Substitutions in a minibinder against bacterial DNA primase

The target is a bacterial DNA primase, possibly a single domain of it.

Target sequence: MGVFDEVKERVTAREVMERAGIVFNRNNMCRCPFHQDKTASMKVKPTDKKYFCFGCGENGDAIDFVAKYYNRSPREAAMQIADEFGIIYDSSVRSPPKPVRREKSPMQILEETKTKTYRVLSDYLHLLKEWERNFRPESMEKIDERYVEAVQNREKVEFQLDTLLWGTEDEKEAVIHDLGKGVEDIERRVREYRRNQGTVNHNRQRSCEAVH

Starting binder sequence: RRRKRRKRRRKRRRRLRRKIKVFIEMIKIFKKKMKKAADNGDDKEVKEKIERIQKELFDEFKILQKEMDKLER

A model of the two together, with the target as the first chain:
């Protein structure tokens, strides 16, 4: 038998879920890893072979779980399960593939979003500090908007970064949710400023040369 | 002891930064009022009073910035 048939026959959804670190309560419910789940809304059926989420409707067998959770093809997921559970199969047998979700797992997406948000805000904070230092006003008639933005936003960004490091998961998700499209806008503005600064850095090098 | 000193210094810095932030917002509001006064008339006495107030506000802002610089050293 091929890897799909061997795994389907021998491995339950519960077994792969527990190996992935999913914790079930006494009612055979867990938090769904495939959507933002604050309560335990995913269950395994009495046979343990299949899961179902009441929150988002996601469902499947062991292969479906591993494929979605680790963002793998169905065949890769079945081979991973066979390797983990010591299942021998005929590698020459190729079953027609099930429809494949080639999306990252919800955990991978969430961690990547946190990491990206932190990186973007950290770059923005460095830029705000640079602006506050470099564009300090010398008169009221000529107040650079970059200085104003730095003064108005620096403490908020510092709080957001502290929250992304030390906050609860709920607090971290709230920061990401409140920023929403704003993270992309911030990233674009930092990139555009740094691109233009590459030209200014060239001129700065000439100025340092003159000082010697 | 060192943790307490860093916490108090951080708290003072936040207070000063809030004052600077409020001051910048006040300057922007006052700048709009000055533009309105200029557009509505050529009263030299009003313009001079507005300019004097702006200078006083900016001098206070420079004092706040010097205090902030001391805390960041």
């Amino acid at each position: 038998m091929g890897v799909f048939d061997e795994v389907k026959e021998r491995v339950t959804a519960r077994e792969v879920m527990e190996r992935a670190g999913i914790v079930f309560n006494r009612n055979n419910m867990c938090r769904c890893p495939f959507h933002q789940d604050k309560t335990a809304s995913m269950k395994v059926k009495p046979t343990d072979k299949k899961y179902f989420c009441f929150g988002c409707g996601e469902n499947g067998d062991a292969i479906d779980f591993v494929a979605k959770y680790y963002n793998r093809s169905p065949r890769e997921a079945a081979m991973q399960i066979a390797d983990e559970f010591g299942i021998i199969y005929d590698s020459s047998v190729r079953s027609p593939p099930k429809p494949v979700r080639r999306e990252k797992s919800p955990m991978q997406i969430l961690e990547e979003t946190k990491t990206k948000t932190y990186r973007v805000l950290s770059d923005y904070l460095h830029l705000l500090k640079e602006w506050e230092r470099n564009f300090r006003p010398e008169s009221m008639e000529k107040i650079d908007e970059r200085y104003v933005e730095a003064v108005q936003n620096r403490e908020k960004v510092e709080f957001q970064l502290d929250t992304l490091l030390w906050g609860t998961e709920d607090e971290k998700e709230a920061v990401i949710h409140d920023l929403g499209k704003g993270v992309e806008d911030i990233e674009r503005r930092v990139r555009e400023y740094r691109r233009n600064q590459g030209t200014v850095n060239h001129n700065r090098q000439r100025s340092c040369e003159a000082v010697h | 002891r060192r943790r307490k000193r860093r916490k108090r210094r951080r708290k003072r810095r936040r207070r000063l930064r809030r004052k600077i932030k409020v001051f910048i917002e006040m300057i922007k509001i006052f700048k709009k009022k000055m533009k309105k006064a200029a557009d509505n008339g050529d009263d030299k006495e009003v313009k001079e009073k507005i300019e004097r107030i702006q200078k006083e506000l900016f001098d206070e802002f420079k004092i706040l910035q010097k205090e902030m610089d001391k805390l960041e050293r």

All structures and binding effects here are computed predictions, and only experiments could confirm them.

Round 1 makes the substitution Q65A, and the prediction is that it leaves binding about where it is in the reference, the best design so far. In the binder's second helix, Gln65 lies against target Arg136 and hydrogen-bonds to target Tyr147. Alanine loses that bond but still touches Arg136 and forms a backbone hydrogen bond with it, so the glutamine side chain appears dispensable. The starting design remains the reference.

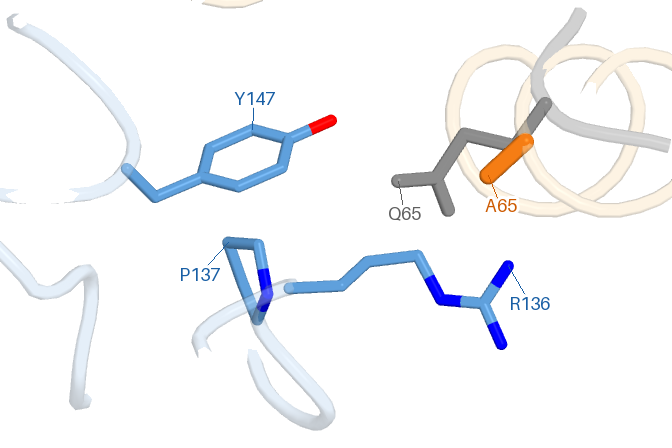
Q65A beside target Arg136, Pro137 and Tyr147, with the old side chain gray, the new one orange and target residues blue. In every panel, a dashed line is a polar contact in that particular model; some don't hold up in repeat predictions, and the text doesn't count them.

In round 2, R18F is predicted to be binding-neutral. Neither arginine nor phenylalanine at this position in the binder's first helix holds a lasting contact with the target. A large hydrophobic ring presumably offers little without a surface to cover, and the substitution is not kept.

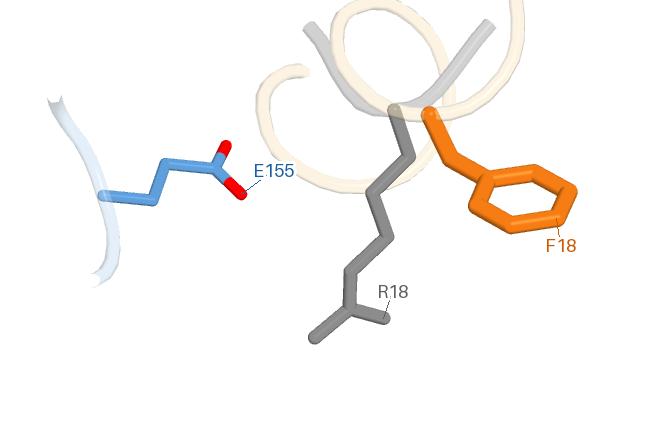
R18F with target Glu155.

Round 3 sets the R17K variant against the reference, and the variant is predicted to bind more weakly. Arg17, in the binder's first helix, forms a salt bridge with target Glu132 and rests against target Glu155, despite the like charge of target Arg154 nearby. The lysine variant cannot be placed reliably on the target, so its contacts are unknown. Since lysine keeps the charge, the site may need arginine's longer reach and broad guanidinium group. Arg17 stays.

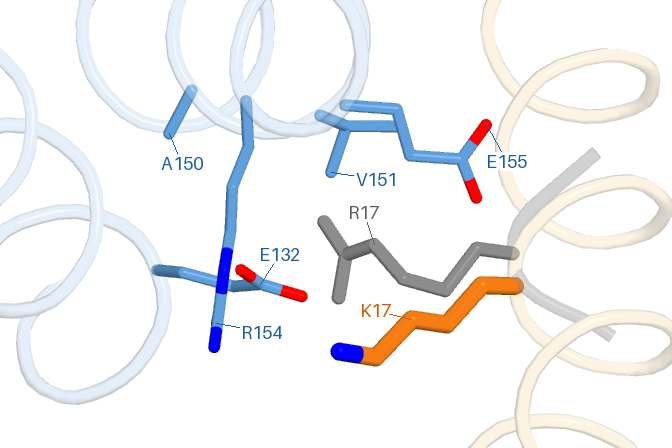
R17K among target Glu132, Ala150, Val151, Arg154 and Glu155.

Round 4 evaluates R14K, which neither helps nor hurts predicted binding. One turn earlier in the same helix, binder Arg14 only grazes target Glu155, and lysine does likewise. The exchange that is costly at position 17 seems harmless where the side chain is so little engaged. The reference is unchanged.

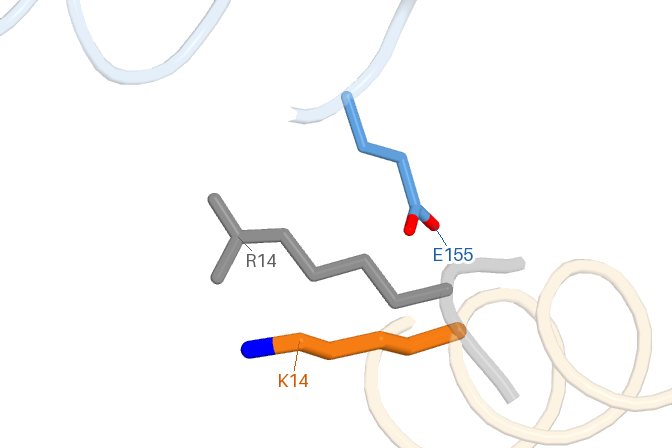
R14K with target Glu155.

In round 5, D69P seems to hurt binding in the model. Asp69, near the end of the binder's second helix, makes a salt bridge with target Arg136, and the proline variant has no dependable bound position. Proline removes the charge and also lacks the backbone amide hydrogen that a helix needs, so either effect could be responsible. Asp69 is retained.

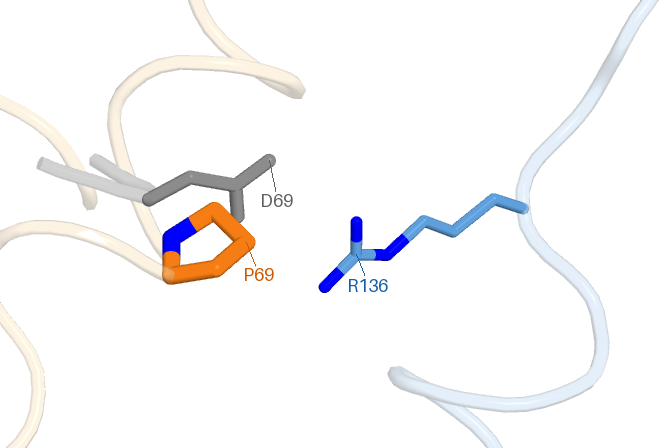
D69P with target Arg136.

Carrying Q65K in round 6, the binder is greatly impaired in predicted binding. The way this variant sits on the target is uncertain. Losing the hydrogen bond from binder Gln65 to target Tyr147 is an unlikely explanation, because alanine gives it up without penalty. More probably, a long, positively charged side chain is unwelcome beside target Arg136. The substitution is discarded.

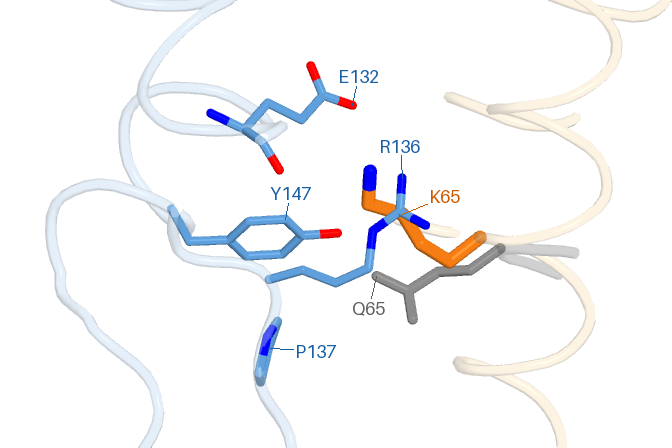
Q65K, with the variant laid onto the earlier design's pose, near target Glu132, Arg136, Pro137 and Tyr147.

For round 7, the expectation is that R14K+R17E+F58Y weakens binding sharply. The model yields no trustworthy arrangement of the complex. R14K is neutral alone, which casts suspicion on the other two substitutions. R17E puts a negative charge where the binder faces target Glu132 and Glu155. F58Y adds a hydroxyl to a ring in the second helix that lies along the target loop from Pro137 to Met140. Charge repulsion is plausible, but the effects cannot be separated, and none of the three is kept.

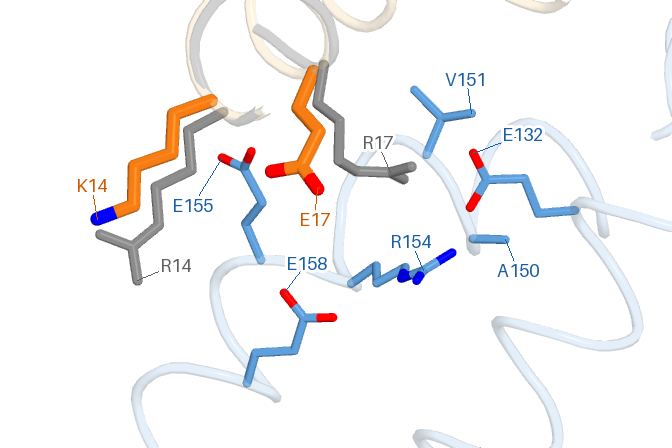
R17E and R14K, with the variant laid onto the earlier design's pose, near target Glu132, Ala150, Val151, Arg154, Glu155 and Glu158.

In round 8, E25R+K31R+D69N is a predicted loss for binding, again without a reliable bound structure. In the reference, binder Glu25 just brushes target Gln152, binder Lys31 hydrogen-bonds to the backbone of target Glu141, and binder Asp69 pairs with target Arg136. Asparagine cannot make that salt bridge, which could explain the loss, although either new arginine may contribute. The reference stands.

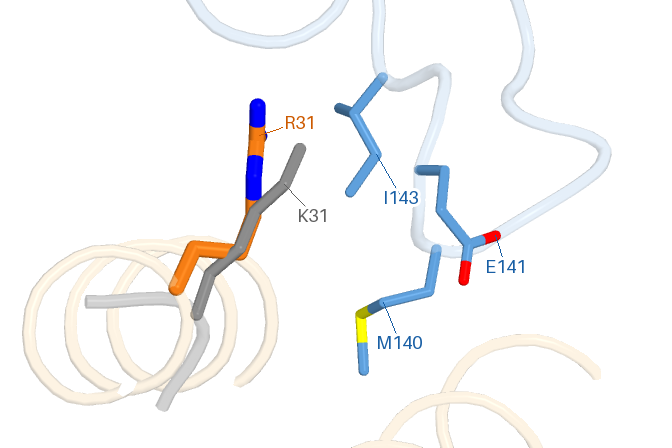
K31R near target Met140, Glu141 and Ile143.

Round 9 compares the K21L variant with the reference, and the variant is predicted to bind more tightly. Binder Lys21, in the first helix, lies against target Val151 and Gln152 without forming a salt bridge. Leucine meets the same residues and probably suits them better, since it covers the valine without bringing along an unpaired charge. Elsewhere, binder Arg10 gains a salt bridge with target Asp162 and binder Arg17 reaches Val151, while binder Lys28 leaves target Val148. This variant becomes the reference.

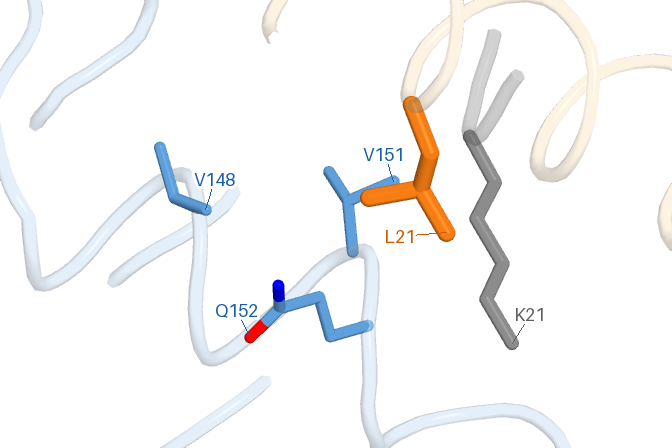
K21L with target Val148, Val151 and Gln152.

Round 10 tests Q54L, which helps predicted binding. Both glutamine and leucine at this position in the binder's second helix touch target Met140, but leucine is likely the better partner for a nonpolar methionine side chain. Binder Lys28 also gains a salt bridge with target Glu145, and binder Lys31 adds a hydrogen bond to the Met140 backbone, though binder Ile27 loses touch with Met140. Leu54 joins Leu21 in the reference.

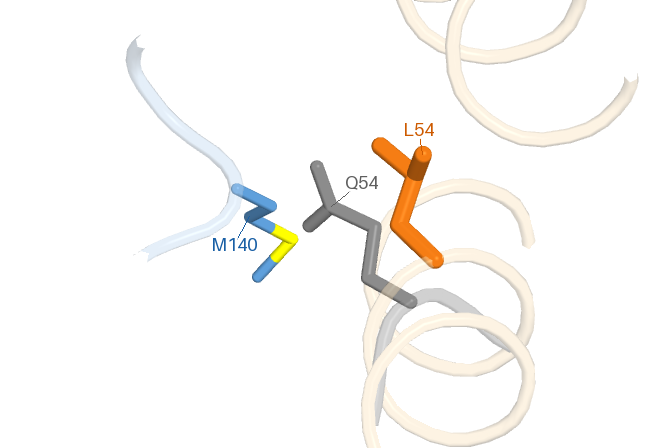
Q54L with target Met140.

In round 11, R14M appears to help binding in the model. In the current reference, binder Arg14 rests against target Glu155 without a salt bridge, and methionine keeps that contact. Binder Arg10 now meets target Phe159, and binder Arg13 meets Glu155. With lysine neutral here earlier, one reading is that shedding a charge from this crowded, basic stretch lets the neighbors settle against the target. Met14 is carried forward.

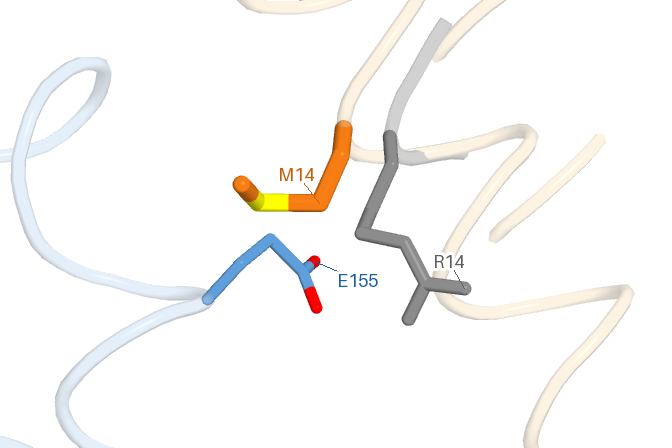
R14M with target Glu155.

With R17T in round 12, the binder's predicted binding is severely impaired relative to the reference. Binder Arg17 by now forms salt bridges with both target Glu132 and Glu155, while lying against target Val151 and Arg154. Short, uncharged threonine retains only the Val151 contact, and binder Ile24 also slips away from target Ile143. Taken with the lysine result, this suggests that both the charge and the shape of arginine matter. Arg17 remains.

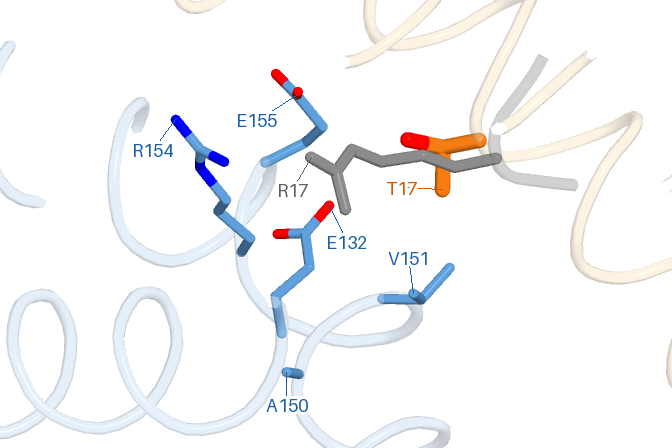
R17T among target Glu132, Ala150, Val151, Arg154 and Glu155.

The forecast for round 13 is that K31P weakens binding greatly. Binder Lys31 hydrogen-bonds to the backbone of target Met140 and Glu141, whereas proline makes no persistent contact. It has no donor to offer the loop and may also distort the binder's first helix. A new salt bridge between binder Arg13 and target Glu158 evidently does not compensate, and the substitution is dropped.

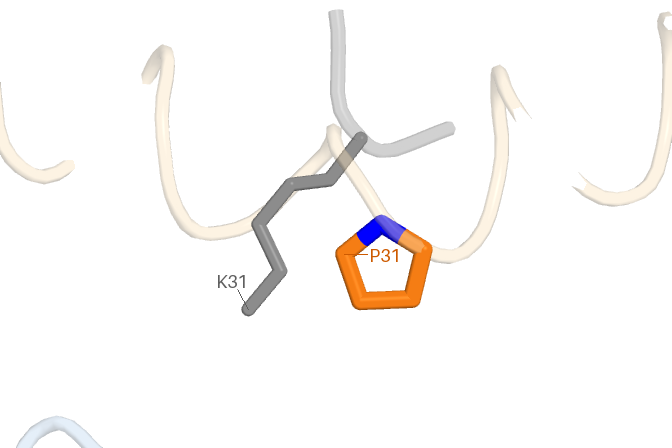
K31P, with the old binder laid onto the new pose and no target residue near enough to be drawn.

In round 14, K31N+F58L+D69E is a large predicted loss for binding. Binder Asn31 keeps the hydrogen bond to the backbone of target Met140 but not to that of Glu141, and binder Glu69 preserves the salt bridge with target Arg136. The widest change is at binder position 58, where phenylalanine spans target Pro137, Glu138, Ser139 and Met140 but leucine reaches only Met140. That makes F58L the leading suspect, though this round does not isolate it. The reference keeps its place.

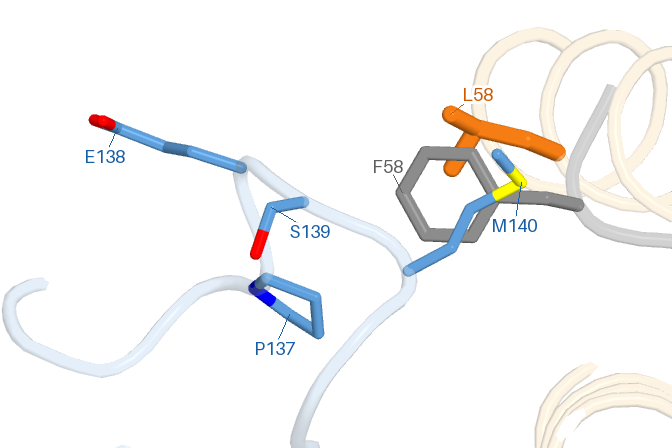
F58L beside target Pro137, Glu138, Ser139 and Met140.

Round 15 weighs the K31N+Q65A+K66D variant against the reference, and the variant is predicted to bind more tightly. Binder Asn31 again bonds to the backbone of target Met140, and binder Ala65 touches target Arg136 while giving up the hydrogen bond to target Tyr147. Binder Lys66 has no stable partner, but aspartate in its place forms a salt bridge with Arg136, joining binder Asp69. This charge reversal is an attractive explanation, especially as Q65A alone is neutral in round 1, but K66D is not tested by itself. All three substitutions enter the reference.

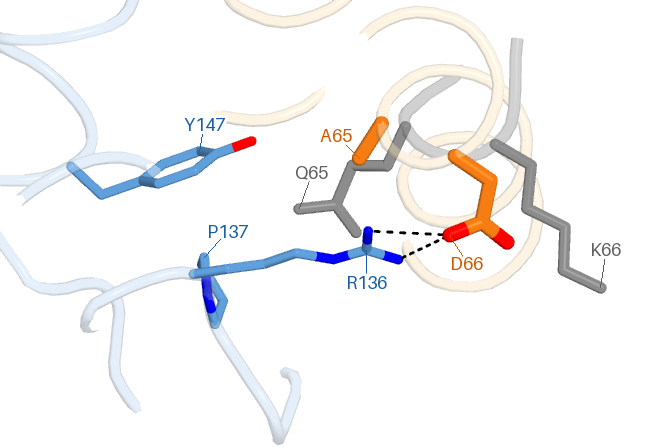
Q65A and K66D near target Arg136, Pro137 and Tyr147.

Round 16 evaluates F58L alone, which hurts predicted binding. Binder Leu58 again touches only target Met140, abandoning Pro137, Glu138 and Ser139, and a new contact between binder Phe61 and target Arg136 does not make up the difference. The broad aromatic ring apparently covers this loop in a way that leucine cannot. The loss is smaller than in round 14, on a different reference, so F58L may explain only part of that result. Phe58 stays.

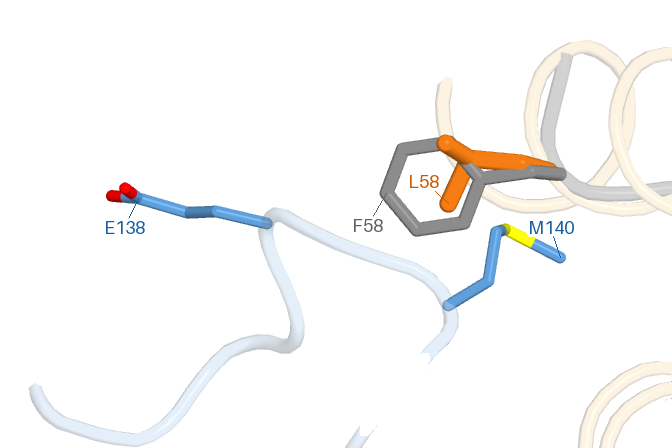
F58L, with the old binder laid onto the new pose, near target Glu138 and Met140.

In round 17, D69E seems not to matter for predicted binding. Binder Asp69 pairs with target Arg136 while sitting near the like charge of target Glu132. Glutamate keeps the salt bridge and avoids that close approach, with no clear benefit. Given the losses in the proline and asparagine variants, negative charge probably counts for more here than side-chain length. The reference is unchanged.

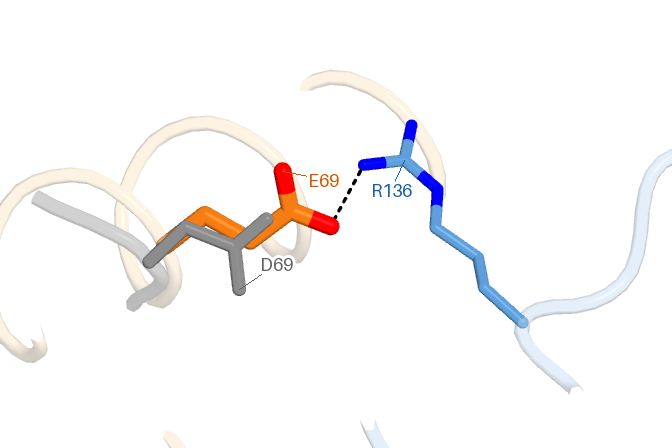
D69E with target Arg136.

The best design is therefore the one from round 15, carrying R14M+K21L+K31N+Q54L+Q65A+K66D. It is predicted to bind far better than the starting design, and its interface is modelled with confidence.

Final binder sequence: RRRKRRKRRRKRRMRLRRKILVFIEMIKIFNKKMKKAADNGDDKEVKEKIERILKELFDEFKILADEMDKLER

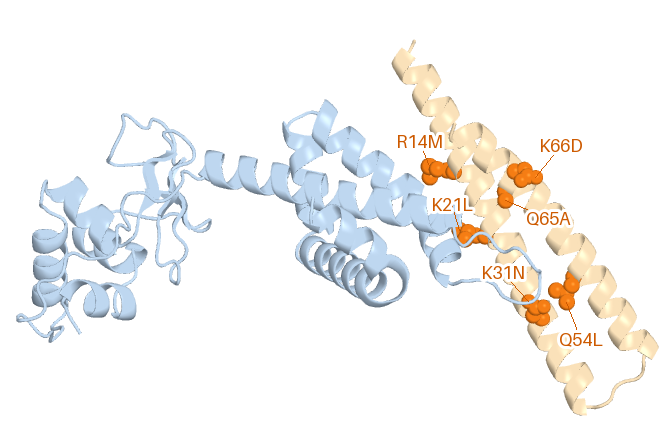
The whole final complex, with the target pale blue, the binder pale orange and side chains that differ from the start as orange spheres.

Against this target, the predictions favor a first helix that combines positive charge with a hydrophobic face. Binder position 17 calls for arginine, bridging target Glu132 and Glu155, supported by binder Arg10 and Arg13 along the acidic surface from Glu155 to Asp162. Binder Ile20, Leu21, Ile24 and Ile27 cover target Ile143, Tyr147, Val148 and Val151, and binder Lys28 pairs with target Glu145. At binder positions 14 and 21, a nonpolar side chain does better than a charge that makes no salt bridge. Position 31 appears to need a hydrogen-bond donor for the backbone of target Met140.

In the second helix, the predictions favor phenylalanine at binder position 58, spread along the target loop from Pro137 to Met140, with binder Phe61 against target Pro137 and Tyr147. Leucine is preferred to glutamine at position 54, although its contact with Met140 is not evident in the final model. Around target Arg136, the best design places a small residue at binder position 65 and acidic ones at 66 and 69. The predictions argue against replacing binder Arg17, even with lysine, shrinking Phe58 to leucine, putting lysine at position 65 beside target Arg136, or introducing proline at helical positions 31 and 69.